# Designing a minibinder for a receiver domain

The target is a cyclic-phosphate processing Receiver domain-containing protein from Planctomycetota. Its binding site is made mostly of loops and includes a cluster of acidic residues and a patch of nonpolar ones. The binder, 77 residues long, meets it with two helices.

Target sequence: MTSTIVILDDELDRLEAMNAVLSEELSQYKIAMFKNAPDIIAWLQDSISSAALISLDHDLFPQSEAEPDPGTGRDVADFIATQSPVCHVIIHTTNSIAAPGMEMVLNDAGWTNSRVMPFNDLEWVTTWWIREVIDHLK

Starting binder sequence: DEDEPEEGLSRAERIALRKRKKARRQRNFTRNLAEALEPGVDEREAMRAVPKAYDAPVKKLAKKSRAERRAWYRRLQ

Modelled complex:
């Protein structure tokens, strides 16, 4: 079952922009959004077969001082790499240290992947990111 | 400024520093992208090449000594 677009990002304005453009252009897909690595990994453990595309940020922050450390997109890429490939993975980050590592573990595990680098506040979501999503959906 | 260390910082200070570094990386990329999209440059070609060009210095550093890699990573962060 390949019906869900899965997003890891802790920035609310990004998530709102992503939800808006996906709802407008890809309304047939479910959207699952997560702000930390443990939550998306728990969802993937149960539901990865339904993922039509996964988009990962790397650097995540707790939503409040009381929240535990949220992990990173690398933690999620490492988990994904233990699973049989089912969809394309977008790495949406400007972190040039982390992104090559995420690409390497996914490549070694046979998961197709590509990079989107955020720019100009939210312009990258409606111009670059959505195009990459559409181009690589199953 | 871009190489600010995390040693000795509280949890809250480390989080604030990392947020500032992340925001700075996005601002820096926005500026570099605008420069790469000068008049006469093919936008589609530039966008396809950006991740490889931006990441290439990190991959070349993988062949350097451990000390050289640490110095590079500190400057990039």
């Amino acid at each position: 079952m390949t019906s869900t677009i899965v997003i890891l990002d802790d920035e609310l304005d990004r998530l709102e922009a992503m939800n808006a453009v996906l709802s407008e252009e890809l309304s047939q897909y479910k959207i699952a959004m997560f702000k930390n690595a443990p939550d998306i990994i728990a969802w993937l453990q149960d539901s990865i077969s339904s993922a039509a595309l996964i988009s990962l940020d790397h650097d995540l922050f707790p939503q409040s001082e009381a929240e535990p450390d949220p992990g990173t997109g690398r933690d999620v890429a490492d988990f994904i790499a233990t699973q049989s490939p089912v969809c394309h993975v977008i790495i949406h980050t400007t972190n040039s240290i982390a992104a090559p590592g995420m690409e390497m573990v996914l490549n070694d595990a046979g998961w197709t992947n590509s990079r989107v680098m955020p720019f100009n506040d939210l312009e990258w979501v409606t111009t670059w990111w959505i195009r990459e999503v559409i181009d690589h959906l199953k | 400024d871009e190489d600010e260390p995390e040693e000795g910082l509280s949890r809250a200070e480390r989080i604030a520093l990392r947020k500032r570094k992340k925001a700075r990386r996005q601002r820096n990329f926005t500026r570099n992208l605008a420069e790469a999209l000068e008049p006469g440059v093919d936008e589609r070609e530039a966008m396809r090449a950006v991740p490889k060009a931006y990441d290439a210095p990190v991959k070349k550093l993988a062949k350097k000594s451990r000390a050289e890699r640490r110095a590079w990573y500190r400057r990039l962060q």

All structures and binding outcomes here are computed predictions, and none has been measured in an experiment. Each step alters the best design so far and is compared with it, and only favored substitutions are carried forward.

## The loops and the nonpolar patch

Step 1. What does R25H do in the binder's first helix?

Result: The calculation disfavors it. Arginine forms a salt bridge with target D59 and lies against T94 and N95, whereas histidine only grazes T94. Binder D55 also loses its hydrogen bond to target S96. Histidine probably lacks the reach and charge this site needs.

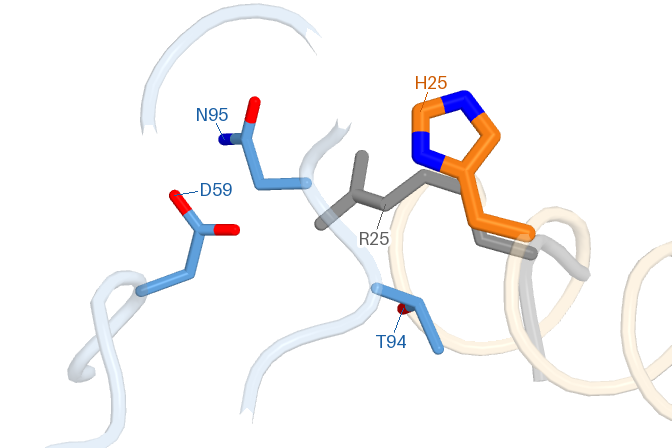
R25H near target D59, T94 and N95, with the old side chain gray, the new one orange and target residues blue. In every panel, a dashed line is a polar contact in that particular model; the text goes by what most predictions agree on, which may be fewer bonds.

Step 2. How do Q26Y and F29A fare together?

Result: They are strongly disfavored. Tyrosine touches target T94, P118 and F119 but gives up glutamine's hydrogen bonds to R14 and the D121 backbone. Alanine reaches only target M117, where phenylalanine also covered P118, F119 and W128. Either loss could be responsible.

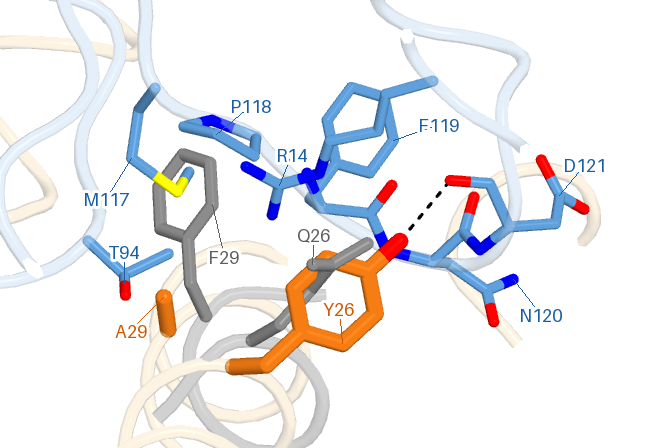
Q26Y and F29A near target R14, M117, P118, F119 and D121.

Step 3. What happens with M47H in the second helix?

Result: The calculation is about indifferent, so methionine stays. Histidine keeps contact with target W128 but not F119, and binder F29 and P51 also leave W128. The contacts do not explain why these losses are tolerated.

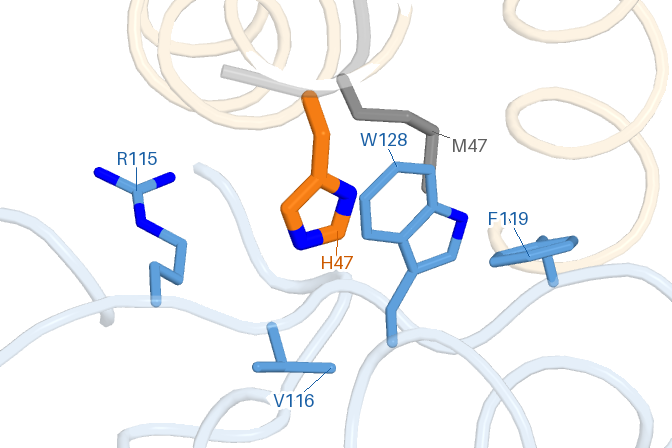
M47H beside target F119 and W128.

Step 4. How does R25S compare?

Result: Serine is disfavored by the calculation. It merely brushes target T94, with no salt bridge to D59 or contact with N95. Histidine shares these losses, which suggests that arginine's long, charged side chain matters.

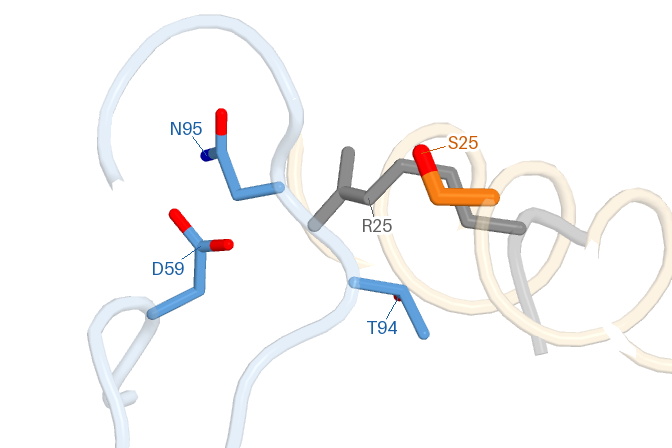
R25S with target D59, T94 and N95.

Step 5. What follows from T30I with Q77S?

Result: The calculation disfavors the pair by a wide margin. Threonine hydrogen-bonds to the target's N120 backbone, while isoleucine, lacking a hydroxyl, rests against F119. Binder position 77 has no lasting target contact either way, so T30I is the likelier cause, though it is not tested alone.

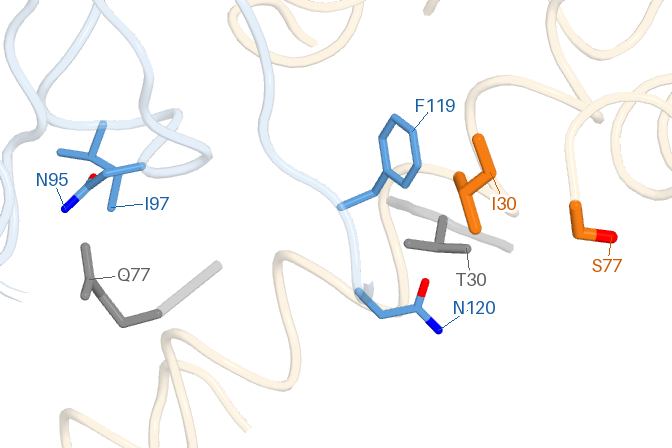
T30I and Q77S, with target N95, I97, F119 and N120.

Step 6. What is the effect of Q26H with P51M?

Result: The pair is favored and carried forward. Histidine gives up the hydrogen bond to target R14, but keeps that to the D121 backbone, adds another to the N120 backbone and nestles against P118, F119 and D121. Methionine retains proline's contact with target R115 and trades W128 for M117. Elsewhere, binder R25 gains a hydrogen bond to target T94, and binder R44 meets W128. Either substitution may improve the fit to this loop.

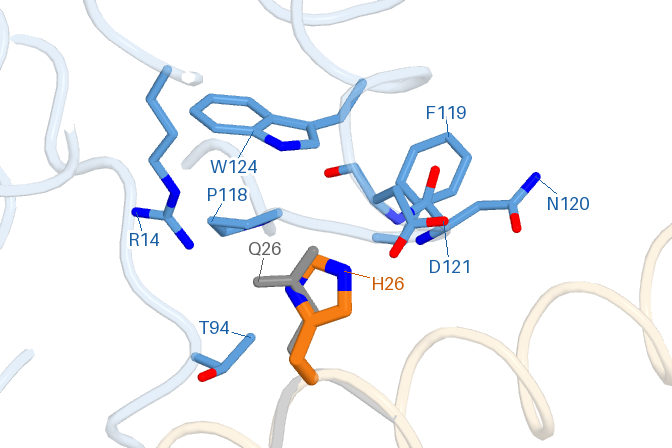
Q26H among target R14, P118, F119, N120 and D121.

## Around the aromatic side chains

Step 7. How does the design respond to R44W with M47I?

Result: This combination is disfavored. Tryptophan touches target W128, as arginine does, and adds R131. Isoleucine keeps W128 but loses methionine's contact with target F119. The added packing apparently does not compensate, though the effects cannot be separated here.

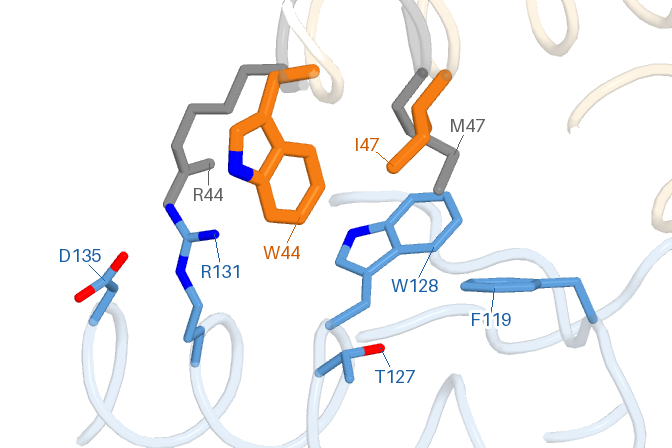
R44W and M47I near target F119, W128 and R131.

Step 8. What does R18H do in the first helix?

Result: The calculation disfavors it. Both side chains lie against target F61, so the contacts offer no explanation. Arginine's positive charge may suit the acidic loops nearby.

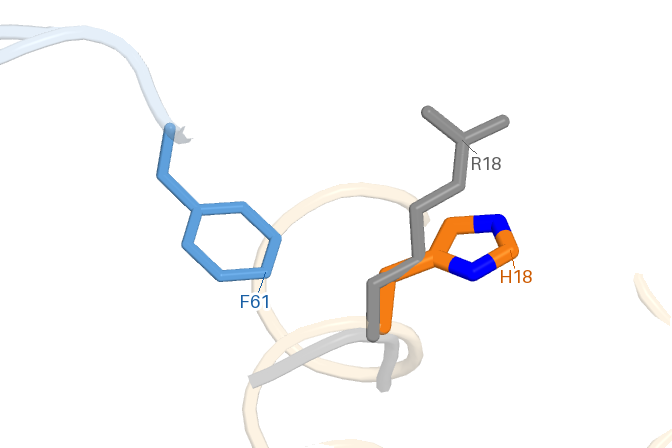
R18H beside target F61.

Step 9. What comes of Y54F in the second helix?

Result: Phenylalanine is favored by the calculation and joins the best design so far. It keeps tyrosine's contact with target T94 and adds M117. Without a hydroxyl that needs water or a polar partner, the ring may settle more easily against the nonpolar methionine.

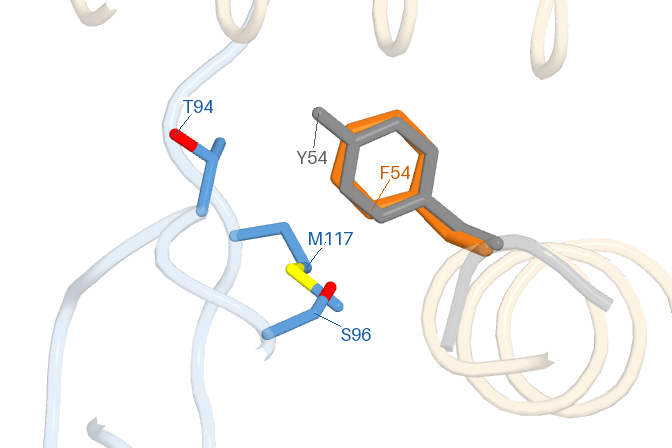
Y54F with target T94, S96 and M117.

## The acidic cluster and its surroundings

Step 10. How does K22Q fare in the first helix?

Result: It is heavily disfavored. Despite sitting near the target's positive R14, lysine forms salt bridges with D10, E11 and D57 and a hydrogen bond to the D59 backbone. Neutral glutamine keeps only the contact with target F61, and binder H26 loses its bonds to the target backbone. Leaving the acidic cluster without a partner is the likely cost.

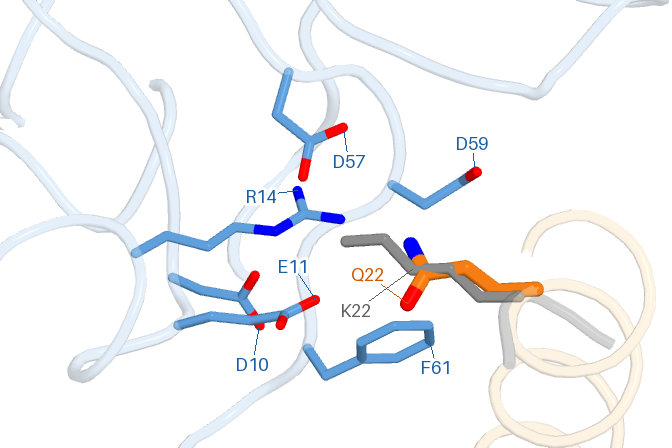
K22Q near target D10, E11, D57, D59 and F61.

Step 11. What happens with K22N?

Result: Asparagine is disfavored, though less severely than glutamine. It too touches only target F61, forfeiting the salt bridges, and binder R25 loses its hydrogen bond to target T94. Binder H26 keeps its bonds this time, which may soften the loss.

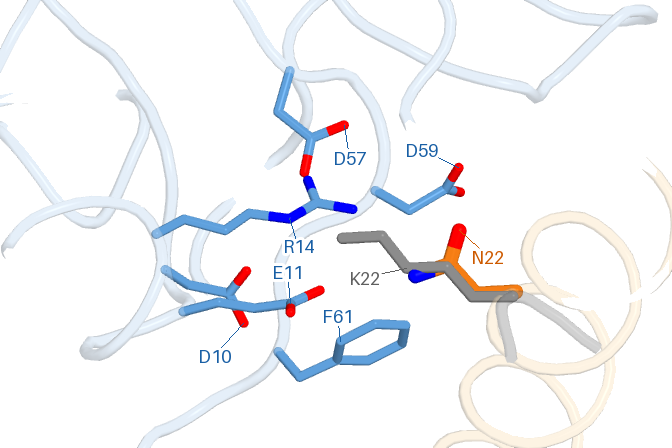
K22N near target D10, E11, D57, D59 and F61.

Step 12. What do K19M and E43L do together?

Result: The calculation strongly disfavors them. Binder position 19 stays against target F61, while position 43 goes from skimming target W128 to skimming T127. Binder F29 gains contact with W128 as binder R44 loses it. These shifts hardly explain so large a drop, though replacing charged residues with nonpolar ones may contribute.

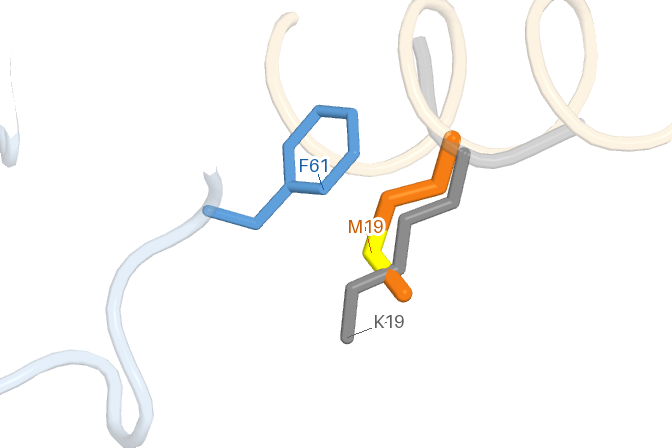
K19M beside target F61.

## The face of the second helix

Step 13. How does M47F with F54Y compare?

Result: The pair is disfavored by a large margin. Phenylalanine adds target M117 to methionine's contacts, and tyrosine hydrogen-bonds to the target's T94 backbone. Binder R70 gains a salt bridge to target D108, but binder H26 loses its hold on D121. Step 9 suggests that restoring tyrosine carries some of the cost. New contacts do not guarantee better predicted binding.

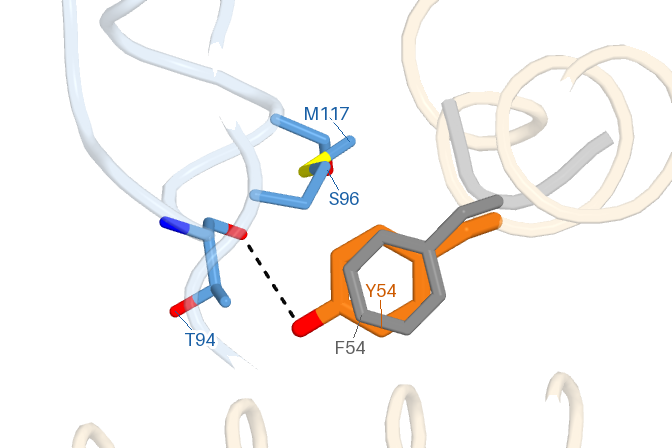
F54Y with target T94, S96 and M117.

Step 14. What follows from E43W with F54D?

Result: These substitutions are strongly disfavored. Tryptophan lies across target T127 and W128, where glutamate hardly reached. Aspartate hydrogen-bonds to target S96, a bond binder D55 loses, and gives up the ring's contacts with T94 and M117. A charge probably suits this partly nonpolar spot poorly, although tryptophan may share the blame.

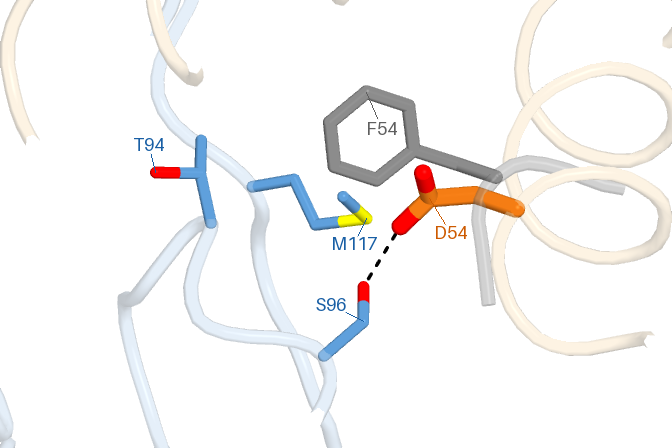
F54D with target T94, S96 and M117.

Step 15. What is the effect of M47L with M51I?

Result: The calculation heavily disfavors the pair. Leucine keeps target W128 but loses F119, and isoleucine keeps target M117 but loses R115. All these binder side chains are hydrophobic, so the branched replacements may lack methionine's reach and flexibility.

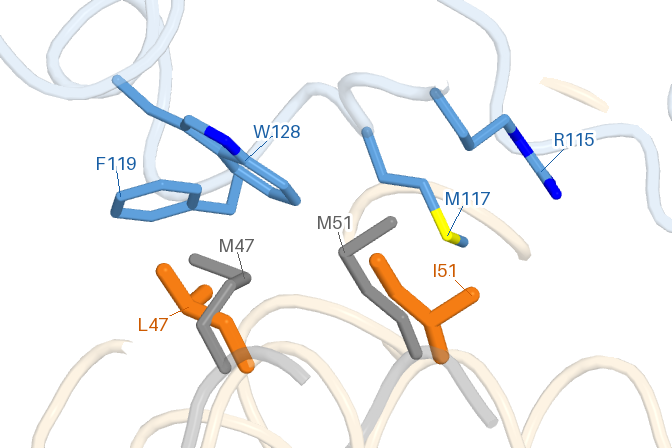
M51I and M47L near target R115, M117, F119 and W128.

Step 16. What does M47I do alone?

Result: It is disfavored, so it may account for part of step 7. Contact with target F119 disappears, and binder F29 meets target W128 as binder R44 leaves it. Histidine also loses F119 in step 3 without a clear penalty, so isoleucine's branched shape may matter more than that contact.

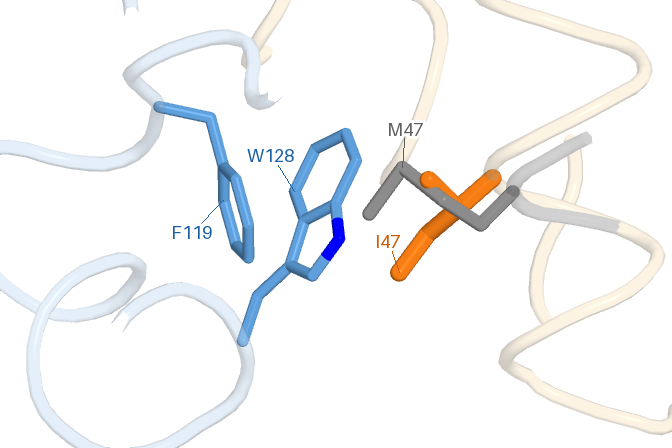
M47I beside target F119 and W128.

## Charged contacts across the interface

Step 17. How do R25D and F54T fare together?

Result: The calculation disfavors them sharply. Aspartate loses arginine's salt bridge to target D59 and hydrogen bond to T94, and its negative charge may repel D59. Threonine keeps target M117 but not T94, while binder H26 loses target D121. Both substitutions plausibly contribute.

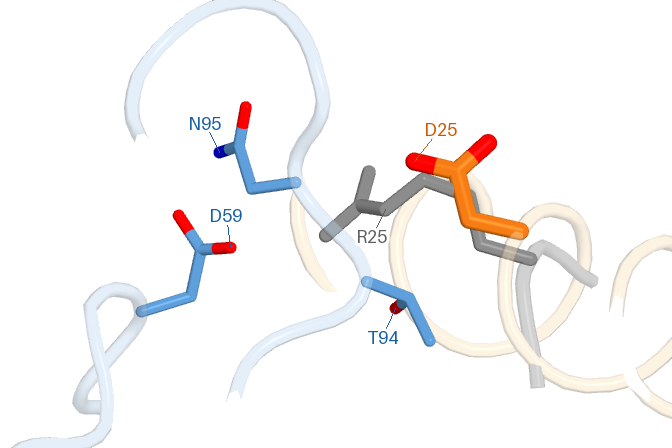
R25D with target D59, T94 and N95.

Step 18. What happens with A12Y and K22R?

Result: The pair is disfavored. Tyrosine makes fuller contact with target E65 than alanine does. Arginine preserves the salt bridges to target D10 and E11 but not D57, and binder H26 loses its bonds to the target backbone. Lysine's compact tip may fit the cluster better, though K22R is not tested alone.

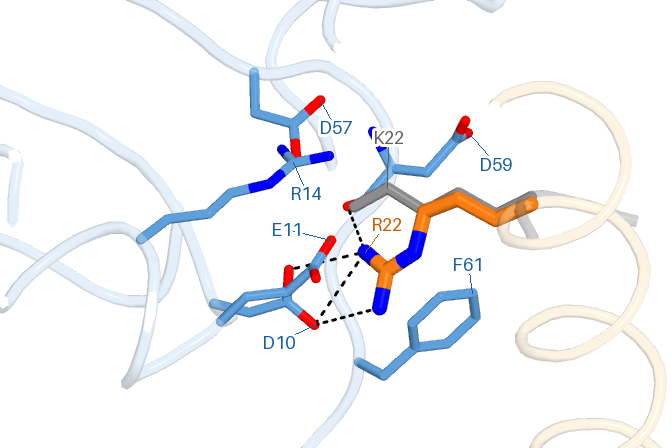
K22R near target D10, E11, D57, D59 and F61.

Step 19. What comes of R44Y in the second helix?

Result: Tyrosine is disfavored by the calculation. It stays against target W128, adds R131 and hydrogen-bonds to E132, while binder F54 loses target T94. That loss or the missing positive charge may outweigh the gains, but the contacts do not settle it.

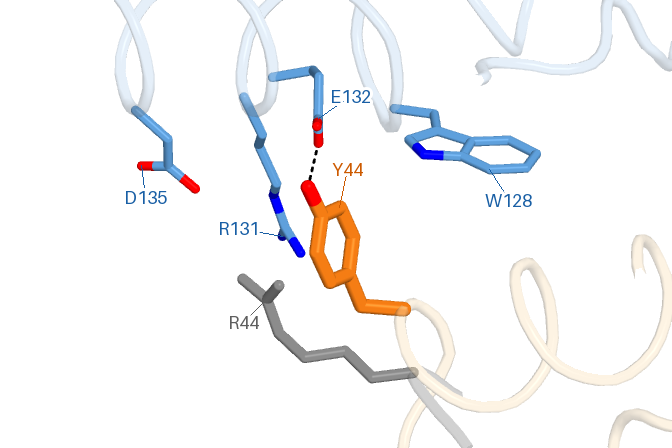
R44Y near target W128, R131, E132 and D135.

## What this target wants from a binder

The best design overall carries Q26H, P51M and Y54F. The calculation strongly favors it over the start and predicts its interface with confidence.

Final binder sequence: DEDEPEEGLSRAERIALRKRKKARRHRNFTRNLAEALEPGVDEREAMRAVMKAFDAPVKKLAKKSRAERRAWYRRLQ

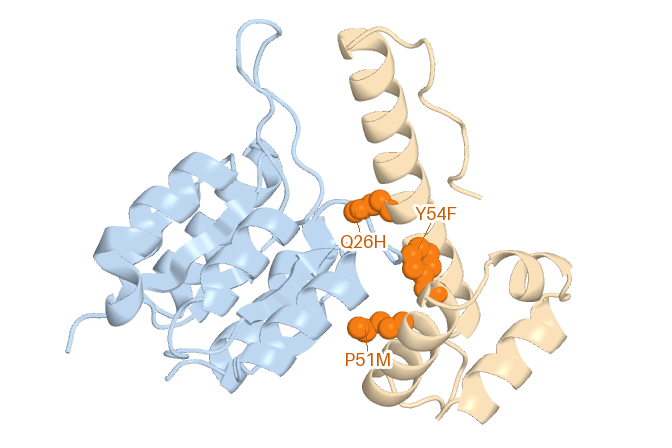
The final complex, with the target pale blue, the binder pale orange and the side chains changed by Q26H, P51M and Y54F as orange spheres.

On the binder's first helix, the predictions favor lysine at 22 for the acidic cluster and arginine at 25 for target D59. They also prefer arginine to histidine at 18. Binder H26 and T30 hydrogen-bond to the target's loop backbone, and F29 covers target M117 and F119, though the evidence for these positions comes from paired substitutions.

On the second helix, the predictions favor phenylalanine at 54 against target T94 and M117, and arginine at 44 beside target W128. Flexible methionines at 47 and 51 appear to suit the nonpolar patch, with histidine tolerated at 47.

The predictions argue against removing the positive charge at binder 22 or 25, placing branched aliphatic side chains at 47, adding polar groups at 54, or introducing a bulky aromatic residue at 44.